# Mutating a minibinder against an EVE domain-containing protein

Our target was an EVE domain-containing protein from Pasteurellaceae.

Target sequence: MKKYWWVNQSTKKGYAQNKIIWAPEKNKQGNRVPHWDSLFDANIGDEVIHYTDGYIVGISQVIGKAKKASNPYPDNLQWGINGKQLTIEYYEINPIHKEAIHLNIRKDDKSVFDKNGHVKQGYFFLIDDMLQQEIKKLLEKNNHEAL

Starting binder sequence: MKRNLTPEQEAIFRRGIEELRALVESGSVKSPENLEVAKLYVRQFGARPAAGEADFSDLLMLAFFLKKVAQ

Predicted complex (target, then binder):
């Protein structure tokens, strides 16, 4: 069954992120991080919702499984050199503000949002069924003209 | 519960997949990166029953991709 993922990005574009999603192997304490290792759970054909600064800004399709990879951001080595990357085909959309997702849906969601309806701190999350169906409705409403 | 395309949207999706298949077969997708993506779309959705498994996000991404490779 196709899965839907959410990635929290530090910038709207990020050149490497348009074709890959990369995460470090371990944090500074030497521990693996579940929401980084979740990249290994994504399959070819899965979809990714790209979020930054209050907006869903893009969608992508997974086109290659996660594999070990060096940090693609030479100016941002604070995350270390070793990691893993997922290969994607990325598309910019008409942005959707997170508040377009009804507050009750966000507060009830346990996958991406916290109990107050704010996006959880973290990187790469599997999206629960109710949230992904709401996001698809918003995609259709907000991006139907692209057809 | 799955959200399927409307009959009109499904027809648009099917025409888009057939257009993409024709571009691949004629060698019209020049970029190696784009060709790889195109082949994945055709493999995933090229059979008639598989087109019924697409949702709106698949249709949207196909529409963007076709526009990209037509340039």
């Amino acid at each position: 069954m196709k899965k839907y993922w959410w990635v929290n990005q530090s910038t709207k574009k990020g050149y490497a992120q348009n074709k890959i999603i990369w995460a470090p192997e371990k944090n500074k304490q030497g521990n693996r991080v579940p929401h980084w290792d979740s990249l290994f759970d994504a399959n070819i054909g899965d979809e990714v919702i790209h979020y930054t600064d209050g907006y869903i800004v893009g969608i992508s399709q997974v086109i290659g499984k996660a594999k070990k990879a060096s940090n693609p951001y030479p100016d941002n080595l604070q995350w270390g050199i070793n990691g893993k990357q997922l290969t994607i085909e990325y598309y910019e959309i008409n942005p959707i503000h997170k508040e377009a997702i009804h507050l009750n849906i966000r507060k009830d969601d346990k996958s991406v949002f916290d109990k107050n309806g704010h996006v959880k701190q973290g990187y790469f999350f599997l999206i629960d069924d109710m949230l992904q169906q709401e996001i698809k409705k918003l995609l259709e409403k907000n991006n139907h003209e692209a057809l | 519960m799955k959200r399927n395309l409307t009959p009109e949207q499904e027809a648009i999706f099917r025409r888009g997949i057939e257009e993409l298949r024709a571009l691949v077969e004629s060698g019209s997708v020049k970029s190696p990166e784009n060709l790889e993506v195109a082949k994945l779309y055709v493999r995933q959705f090229g059979a008639r029953p598989a087109a019924g498994e697409a949702d709106f996000s698949d249709l949207l991404m196909l529409a963007f991709f076709l526009k990209k490779v037509a340039q």

Every structure and binding outcome here was predicted, and nothing was measured.

## p.Ala47Glu + p.Met61Ile + p.Phe64Met

Let's begin on the binder's third helix. Met61 lay against target Glu47, Ile59, Ser60, Gln61 and Tyr91, and Phe64 against target Tyr91 and Ala146. Ala47, on helix 2, had no lasting partner.

With these mutations, the predicted association with the target seemed to improve, and this candidate became the running best. Ile61 kept target Glu47, Ile59 and Tyr91, Met64 kept Tyr91, and the new glutamate stayed free. Binder Arg3 gained a salt bridge to target Glu140. Branched isoleucine may have fitted more firmly than flexible methionine, but we couldn't credit any one mutation.

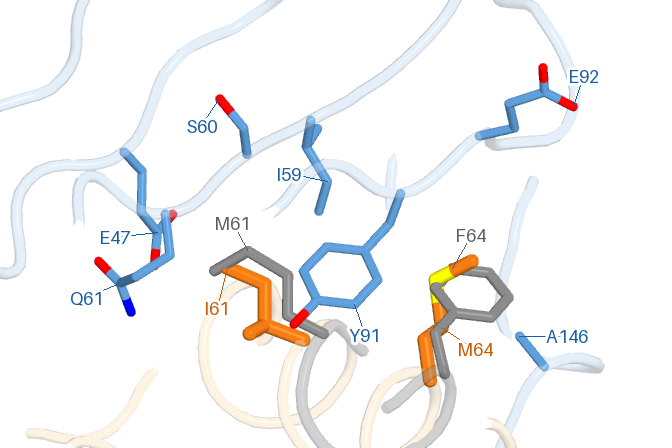
Here are p.Met61Ile + p.Phe64Met, old side chains gray and new ones orange, with target residues including Glu47, Ile59 and Tyr91 in blue. In every panel, a dashed line is a polar contact in that particular model; only those that persist from model to model count as bonds in the text.

## p.Tyr41Leu + p.Phe56Ala + p.Met64Arg

On helix 2, Tyr41 touched target Gln61 and hydrogen-bonded to Tyr91. On helix 3, Phe56 covered target Leu139, Glu140 and Leu147, while Met64 met target Tyr91.

This combination weakened predicted binding and was dropped. Leu41 only grazed Gln61, Ala56 kept just Glu140, and binder Leu60 and Ile61 lost target Ile59. Arg64 stayed on Tyr91 and added hydrogen bonds to target Asn143 and the Glu92 backbone. Perhaps its charge suited this partly nonpolar spot poorly, or the packing losses added up.

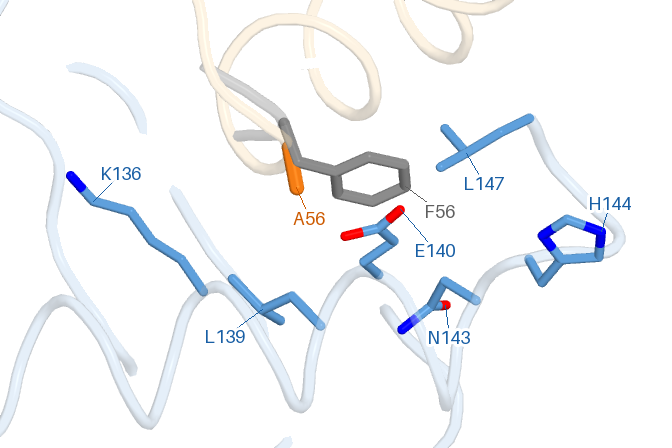
The p.Phe56Ala mutation appears beside target Leu139, Glu140 and Leu147.

## p.Leu40Asp + p.Tyr41Lys + p.Ser57Gln

Binder Leu40 rested on target Ile44 and Ile63, and its neighbor Tyr41 on target Gln61 and Tyr91. Ser57, on helix 3, hydrogen-bonded to target Glu47.

The change seemed to hurt predicted binding badly, and it was discarded. Asp40 lost its hold, though Lys41 hydrogen-bonded to target Gln61, and Gln57 to target Glu47 and Gln132. Putting a charge beside two isoleucines was a plausible cause, although it was never tested alone.

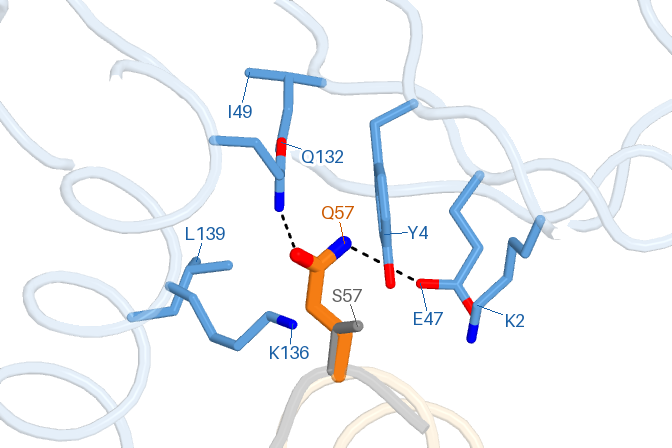
The p.Ser57Gln mutation is shown with target Tyr4, Glu47, Gln132 and Leu139.

## p.Gln44Leu + p.Ser57Thr

Gln44, on helix 2, only brushed target Ile44, Gly45 and Gln61. Binder Ser57 still had its hydrogen bond to target Glu47.

For this variant, predicted affinity rose relative to the running best, and both mutations were carried forward. Leu44 settled onto Gly45. Thr57 kept the Glu47 bond, added one to target Tyr4, and packed against target Tyr4 and Ile59. Threonine offers serine's hydroxyl plus a methyl group, so it probably added packing without glutamine's length, though the leucine may have contributed too.

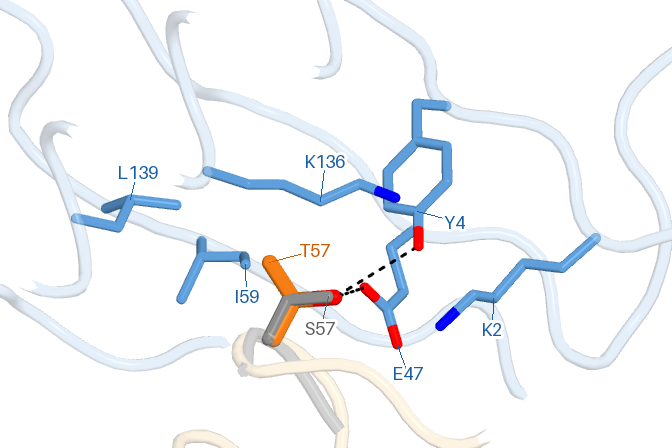
Here p.Ser57Thr sits among target Tyr4, Glu47 and Ile59.

## p.Val37Ile + p.Phe56Tyr

Val37, on helix 2, leaned on target Glu89, and binder Phe56 on target Leu139, Glu140 and Leu147.

With this pair, the modelled association seemed to hold, and the running best stayed. Ile37 also reached target Ile63, while Tyr56 kept the ring's contacts and hydrogen-bonded to the backbone of target Asn143. That bond may merely have replaced one to water.

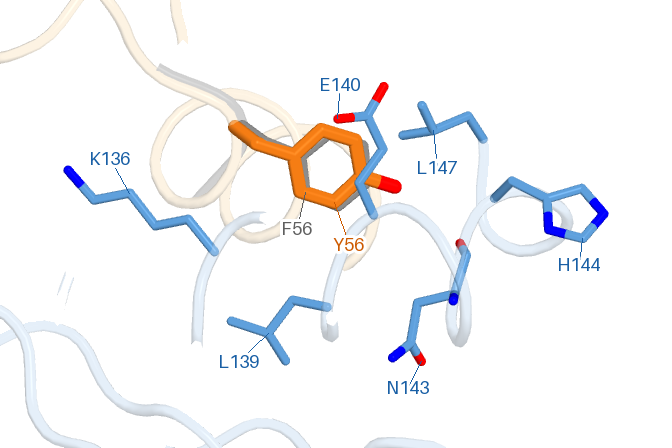
This view shows p.Phe56Tyr with target Leu139, Glu140, Asn143 and Leu147.

## p.Ile12Gln + p.Phe56Tyr

Next, the same ring mutation came with one at Ile12, a helix 1 residue without a regular target partner.

The pair left predicted binding unchanged and wasn't kept. Gln12 skimmed target Leu147, and Tyr56 packed as phenylalanine had, this time without the Asn143 bond. Apparently the two rings did much the same job.

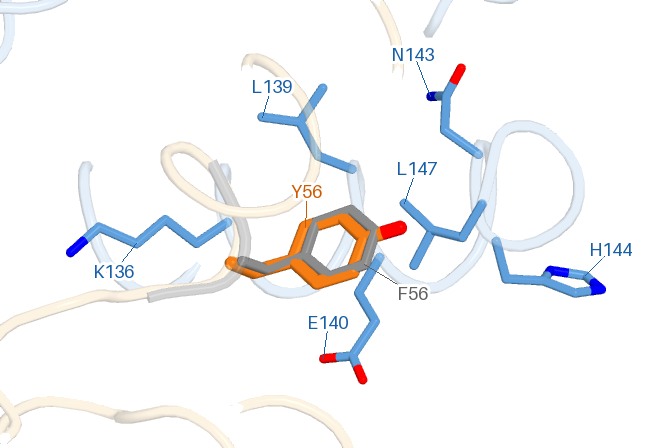
Target Leu139, Glu140 and Leu147 are drawn around p.Phe56Tyr.

## p.Val37Ile + p.Phe56Tyr + p.Ala70Arg

Binder Val37 touched target Glu89, and Phe56 the target's Leu139 patch. Ala70, late in helix 3, made no consistent contact.

This change seemed to do nothing for predicted binding and was set aside. Ile37 again reached target Ile63, and Tyr56 the target's Asn143 backbone. Arg70 found no partner, so it presumably had little to add.

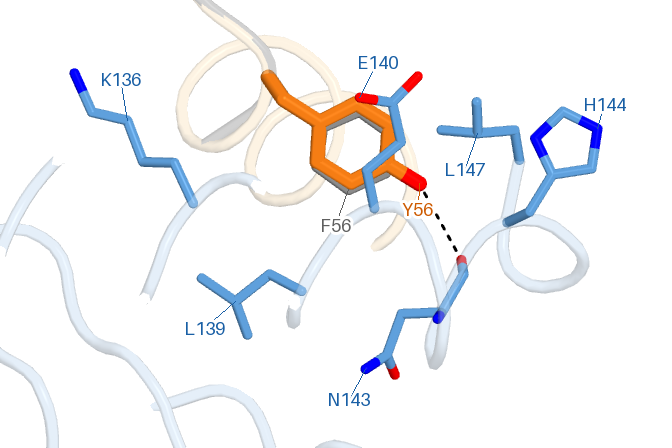
We see p.Phe56Tyr near target Leu139, Asn143 and Leu147.

## p.Gln9Met + p.Phe56Tyr

Both of these binder positions met target Glu140, Gln9 through a hydrogen bond from helix 1 and Phe56 through packing.

Computed affinity stayed level, so the running best remained. Met9 lay against Glu140 instead of bonding to it, and Tyr56 bonded to the target's Asn143 backbone. The glutamine's bond therefore looked replaceable.

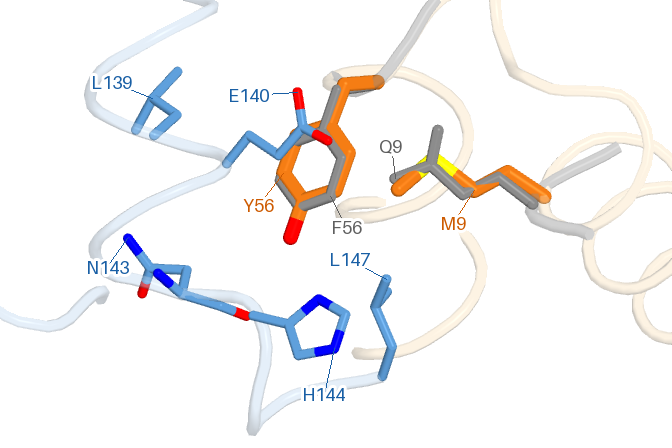
Here are p.Gln9Met + p.Phe56Tyr with target Leu139, Glu140 and Asn143.

## p.Lys2Ser + p.Pro49Leu

The binder's Lys2, in its opening loop, only grazed target Gln133. Pro49, on helix 2, had no persistent contact.

With these mutations, the predicted association seemed to improve, giving a new running best. Neither new residue held onto the target, so direct contacts didn't explain it. Elsewhere, binder Thr57 took over packing on target Lys136 from Asp55, and Met64 reached target Ile93. Removing a proline, which strains helices, may have let the binder settle differently.

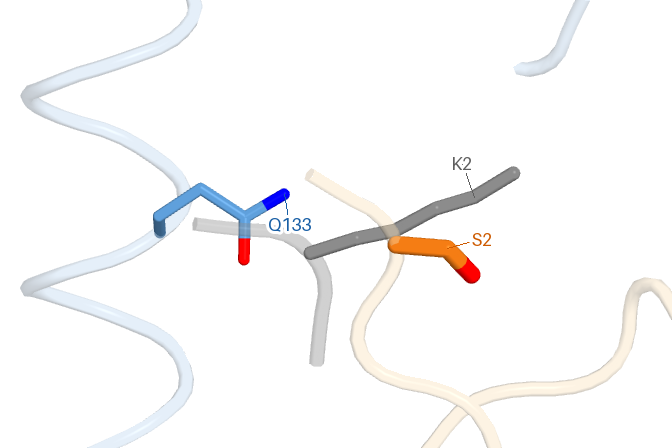
The binder's p.Lys2Ser is shown with target Gln133.

## p.Tyr41Asn + p.Phe56Lys

Now consider two binder rings: Tyr41 on target Gln61 and Tyr91, and Phe56 on target Leu139, Glu140 and Leu147.

Replacing both left predicted binding unchanged, and neither mutation was retained. Asn41 hydrogen-bonded to Gln61, while Lys56 gave up the leucines and formed a salt bridge with Glu140. These polar contacts may have offset the lost packing.

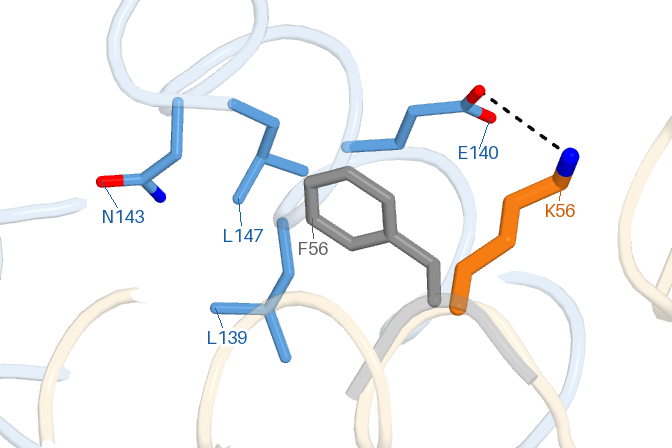
The p.Phe56Lys mutation appears with target Leu139, Glu140 and Leu147.

## p.Met1Leu + p.Lys68Ile

Binder Met1 scarcely reached target Gln133, while Lys68, on helix 3, made a salt bridge with target Glu89.

In the prediction, this change seemed to do nothing, and it wasn't adopted. Leu1 remained marginal, and Ile68 leaned on target Tyr91. That packing, or a new bridge from binder Arg48 to target Glu47, may have covered the lost charge pair.

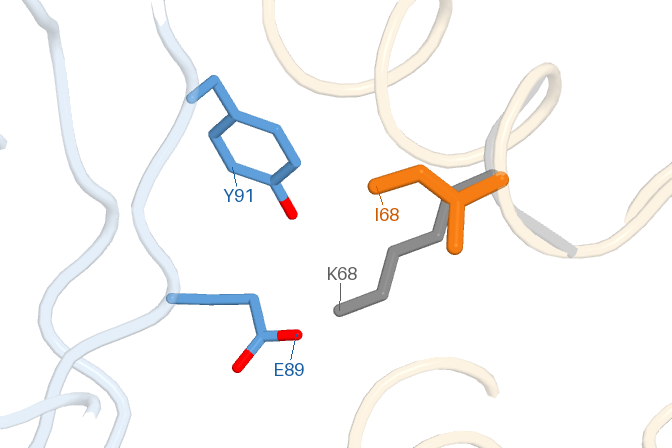
Here p.Lys68Ile lies beside target Glu89 and Tyr91.

## p.Phe56Gly + p.Ala63Trp

Binder Phe56 and Ala63 shared target Leu147, with the ring also covering Leu139 and Glu140.

For this variant, expected affinity stayed level with the running best, which was retained. Gly56 hardly touched the target, and Trp63 rested on target Ala146. Either tryptophan compensated, or the phenylalanine mattered less than its contacts suggested.

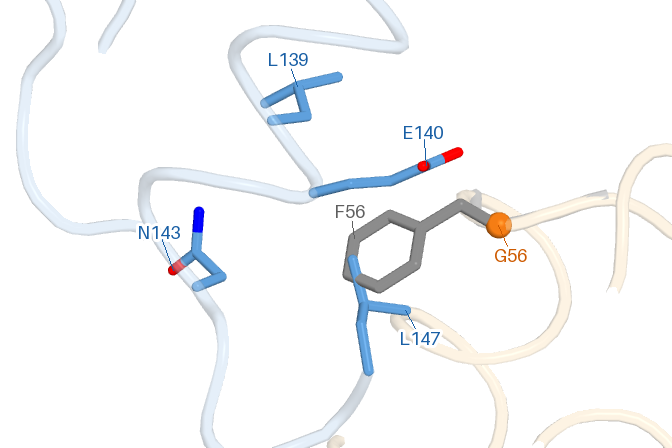
This view shows p.Phe56Gly with target Leu139, Glu140 and Leu147.

## p.Leu59Ile + p.Phe65Asn

Along helix 3, binder Leu59 met target Leu147, and Phe65 met target Tyr91.

With these mutations, the computed association seemed to hold, and neither went forward. The new isoleucine kept Leu147, while Asn65 both touched Tyr91 and hydrogen-bonded to it. Having a ring and a hydroxyl, that tyrosine could apparently accept either kind of neighbor.

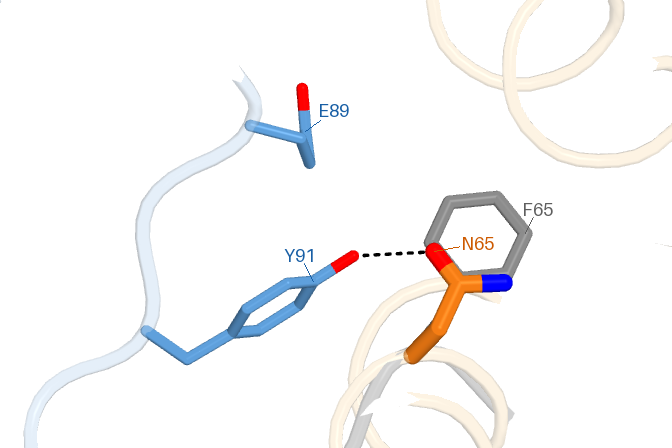
Target Glu89 and Tyr91 are drawn beside p.Phe65Asn.

## p.Lys39Glu + p.Phe56Tyr

Lys39, on helix 2, had no stable target partner, and binder Phe56 still lay across the target's Leu139 patch.

The pair left modelled binding unchanged and was passed over. Glu39 stayed out of the interface, probably explaining why reversing its charge was tolerated. Tyr56 again bonded to the target's Asn143 backbone without evident benefit.

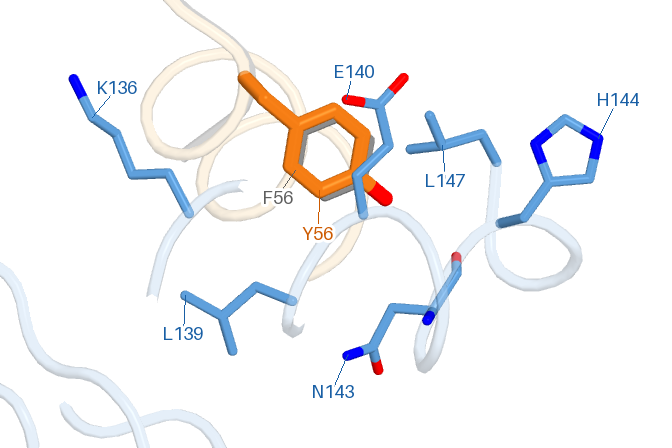
We see p.Phe56Tyr among target Leu139, Glu140 and Asn143.

## p.Tyr41Phe + p.Met64Phe

Binder Tyr41 packed against target Gln61 and Tyr91, hydrogen-bonding to the latter. Met64 lay on target Tyr91 and Ile93.

The change seemed to make no predicted difference, and the running best stood. Phe41 lost Tyr91 but touched target Gln61 and Glu89, while Phe64 added target Ala146. The hydroxyl at position 41 thus appeared dispensable.

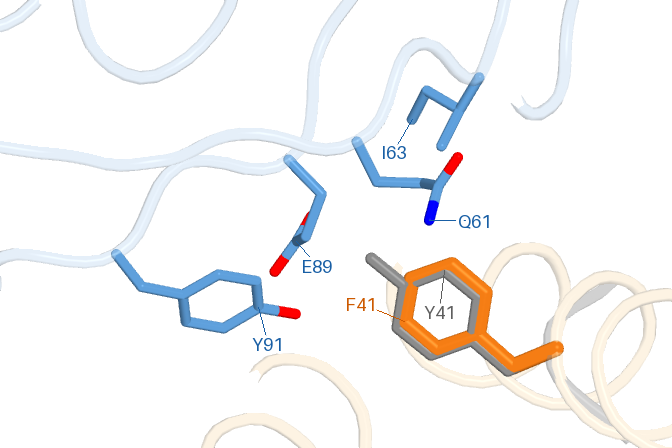
The p.Tyr41Phe mutation is shown with target Gln61, Glu89 and Tyr91.

## p.Arg3Tyr + p.Met64Phe

Arg3, in the binder's opening loop, now only brushed target Lys136, Lys137 and Glu140. Met64 still rested on target Tyr91 and Ile93.

For this variant, predicted affinity stayed level, and it wasn't kept. Tyr3 made no lasting contact, and Phe64 again added target Ala146. Either large nonpolar side chain seemed adequate at position 64.

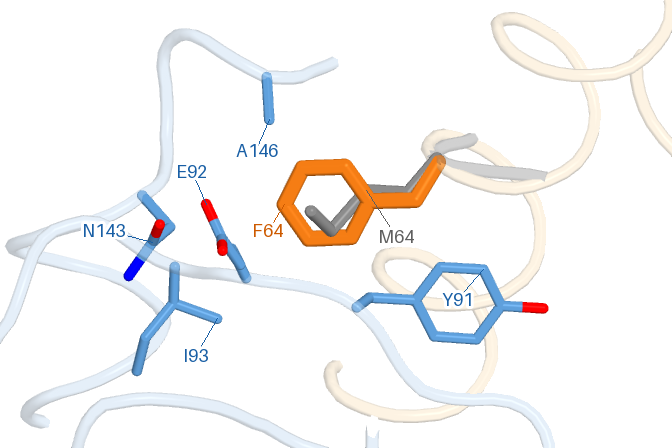
Here p.Met64Phe sits beside target Tyr91, Ile93 and Ala146.

## p.Lys2Ser + p.Gln44Leu + p.Ala47Glu + p.Pro49Leu + p.Ser57Thr + p.Met61Ile + p.Phe64Met

Together, these mutations gave the overall best design. It was predicted to bind far better than the start, with a confidently modelled interface.

Final binder sequence: MSRNLTPEQEAIFRRGIEELRALVESGSVKSPENLEVAKLYVRLFGERLAAGEADFTDLLILAMFLKKVAQ

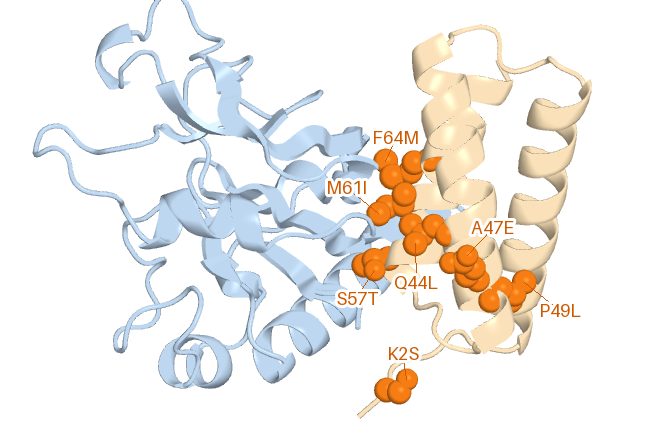
The whole final complex shows the target in pale blue, the binder in pale orange, and side chains differing from the start as orange spheres.

So what did this target want? The predictions favored an interface carried by binder helices 2 and 3. On helix 3, they favored a small hydroxyl-bearing threonine at 57 against target Tyr4 and Glu47, isoleucine at 61 against target Ile59 and Tyr91, and methionine or phenylalanine at 64. On helix 2, they favored leucines at 40 and 44, facing target Ile44, Ile63 and Gly45. Binder Asp55 and Asp58 paired with target lysines but were never varied.

Binder positions 41, 56, 65 and 68 tolerated quite different side chains, and extra contacts there brought no predicted gain. The predictions disfavored combinations that put a charge at 40 or 64 while stripping nearby packing, and favored the one that removed proline from helix 2. Because mutations always came in groups, each of these preferences remained an inference.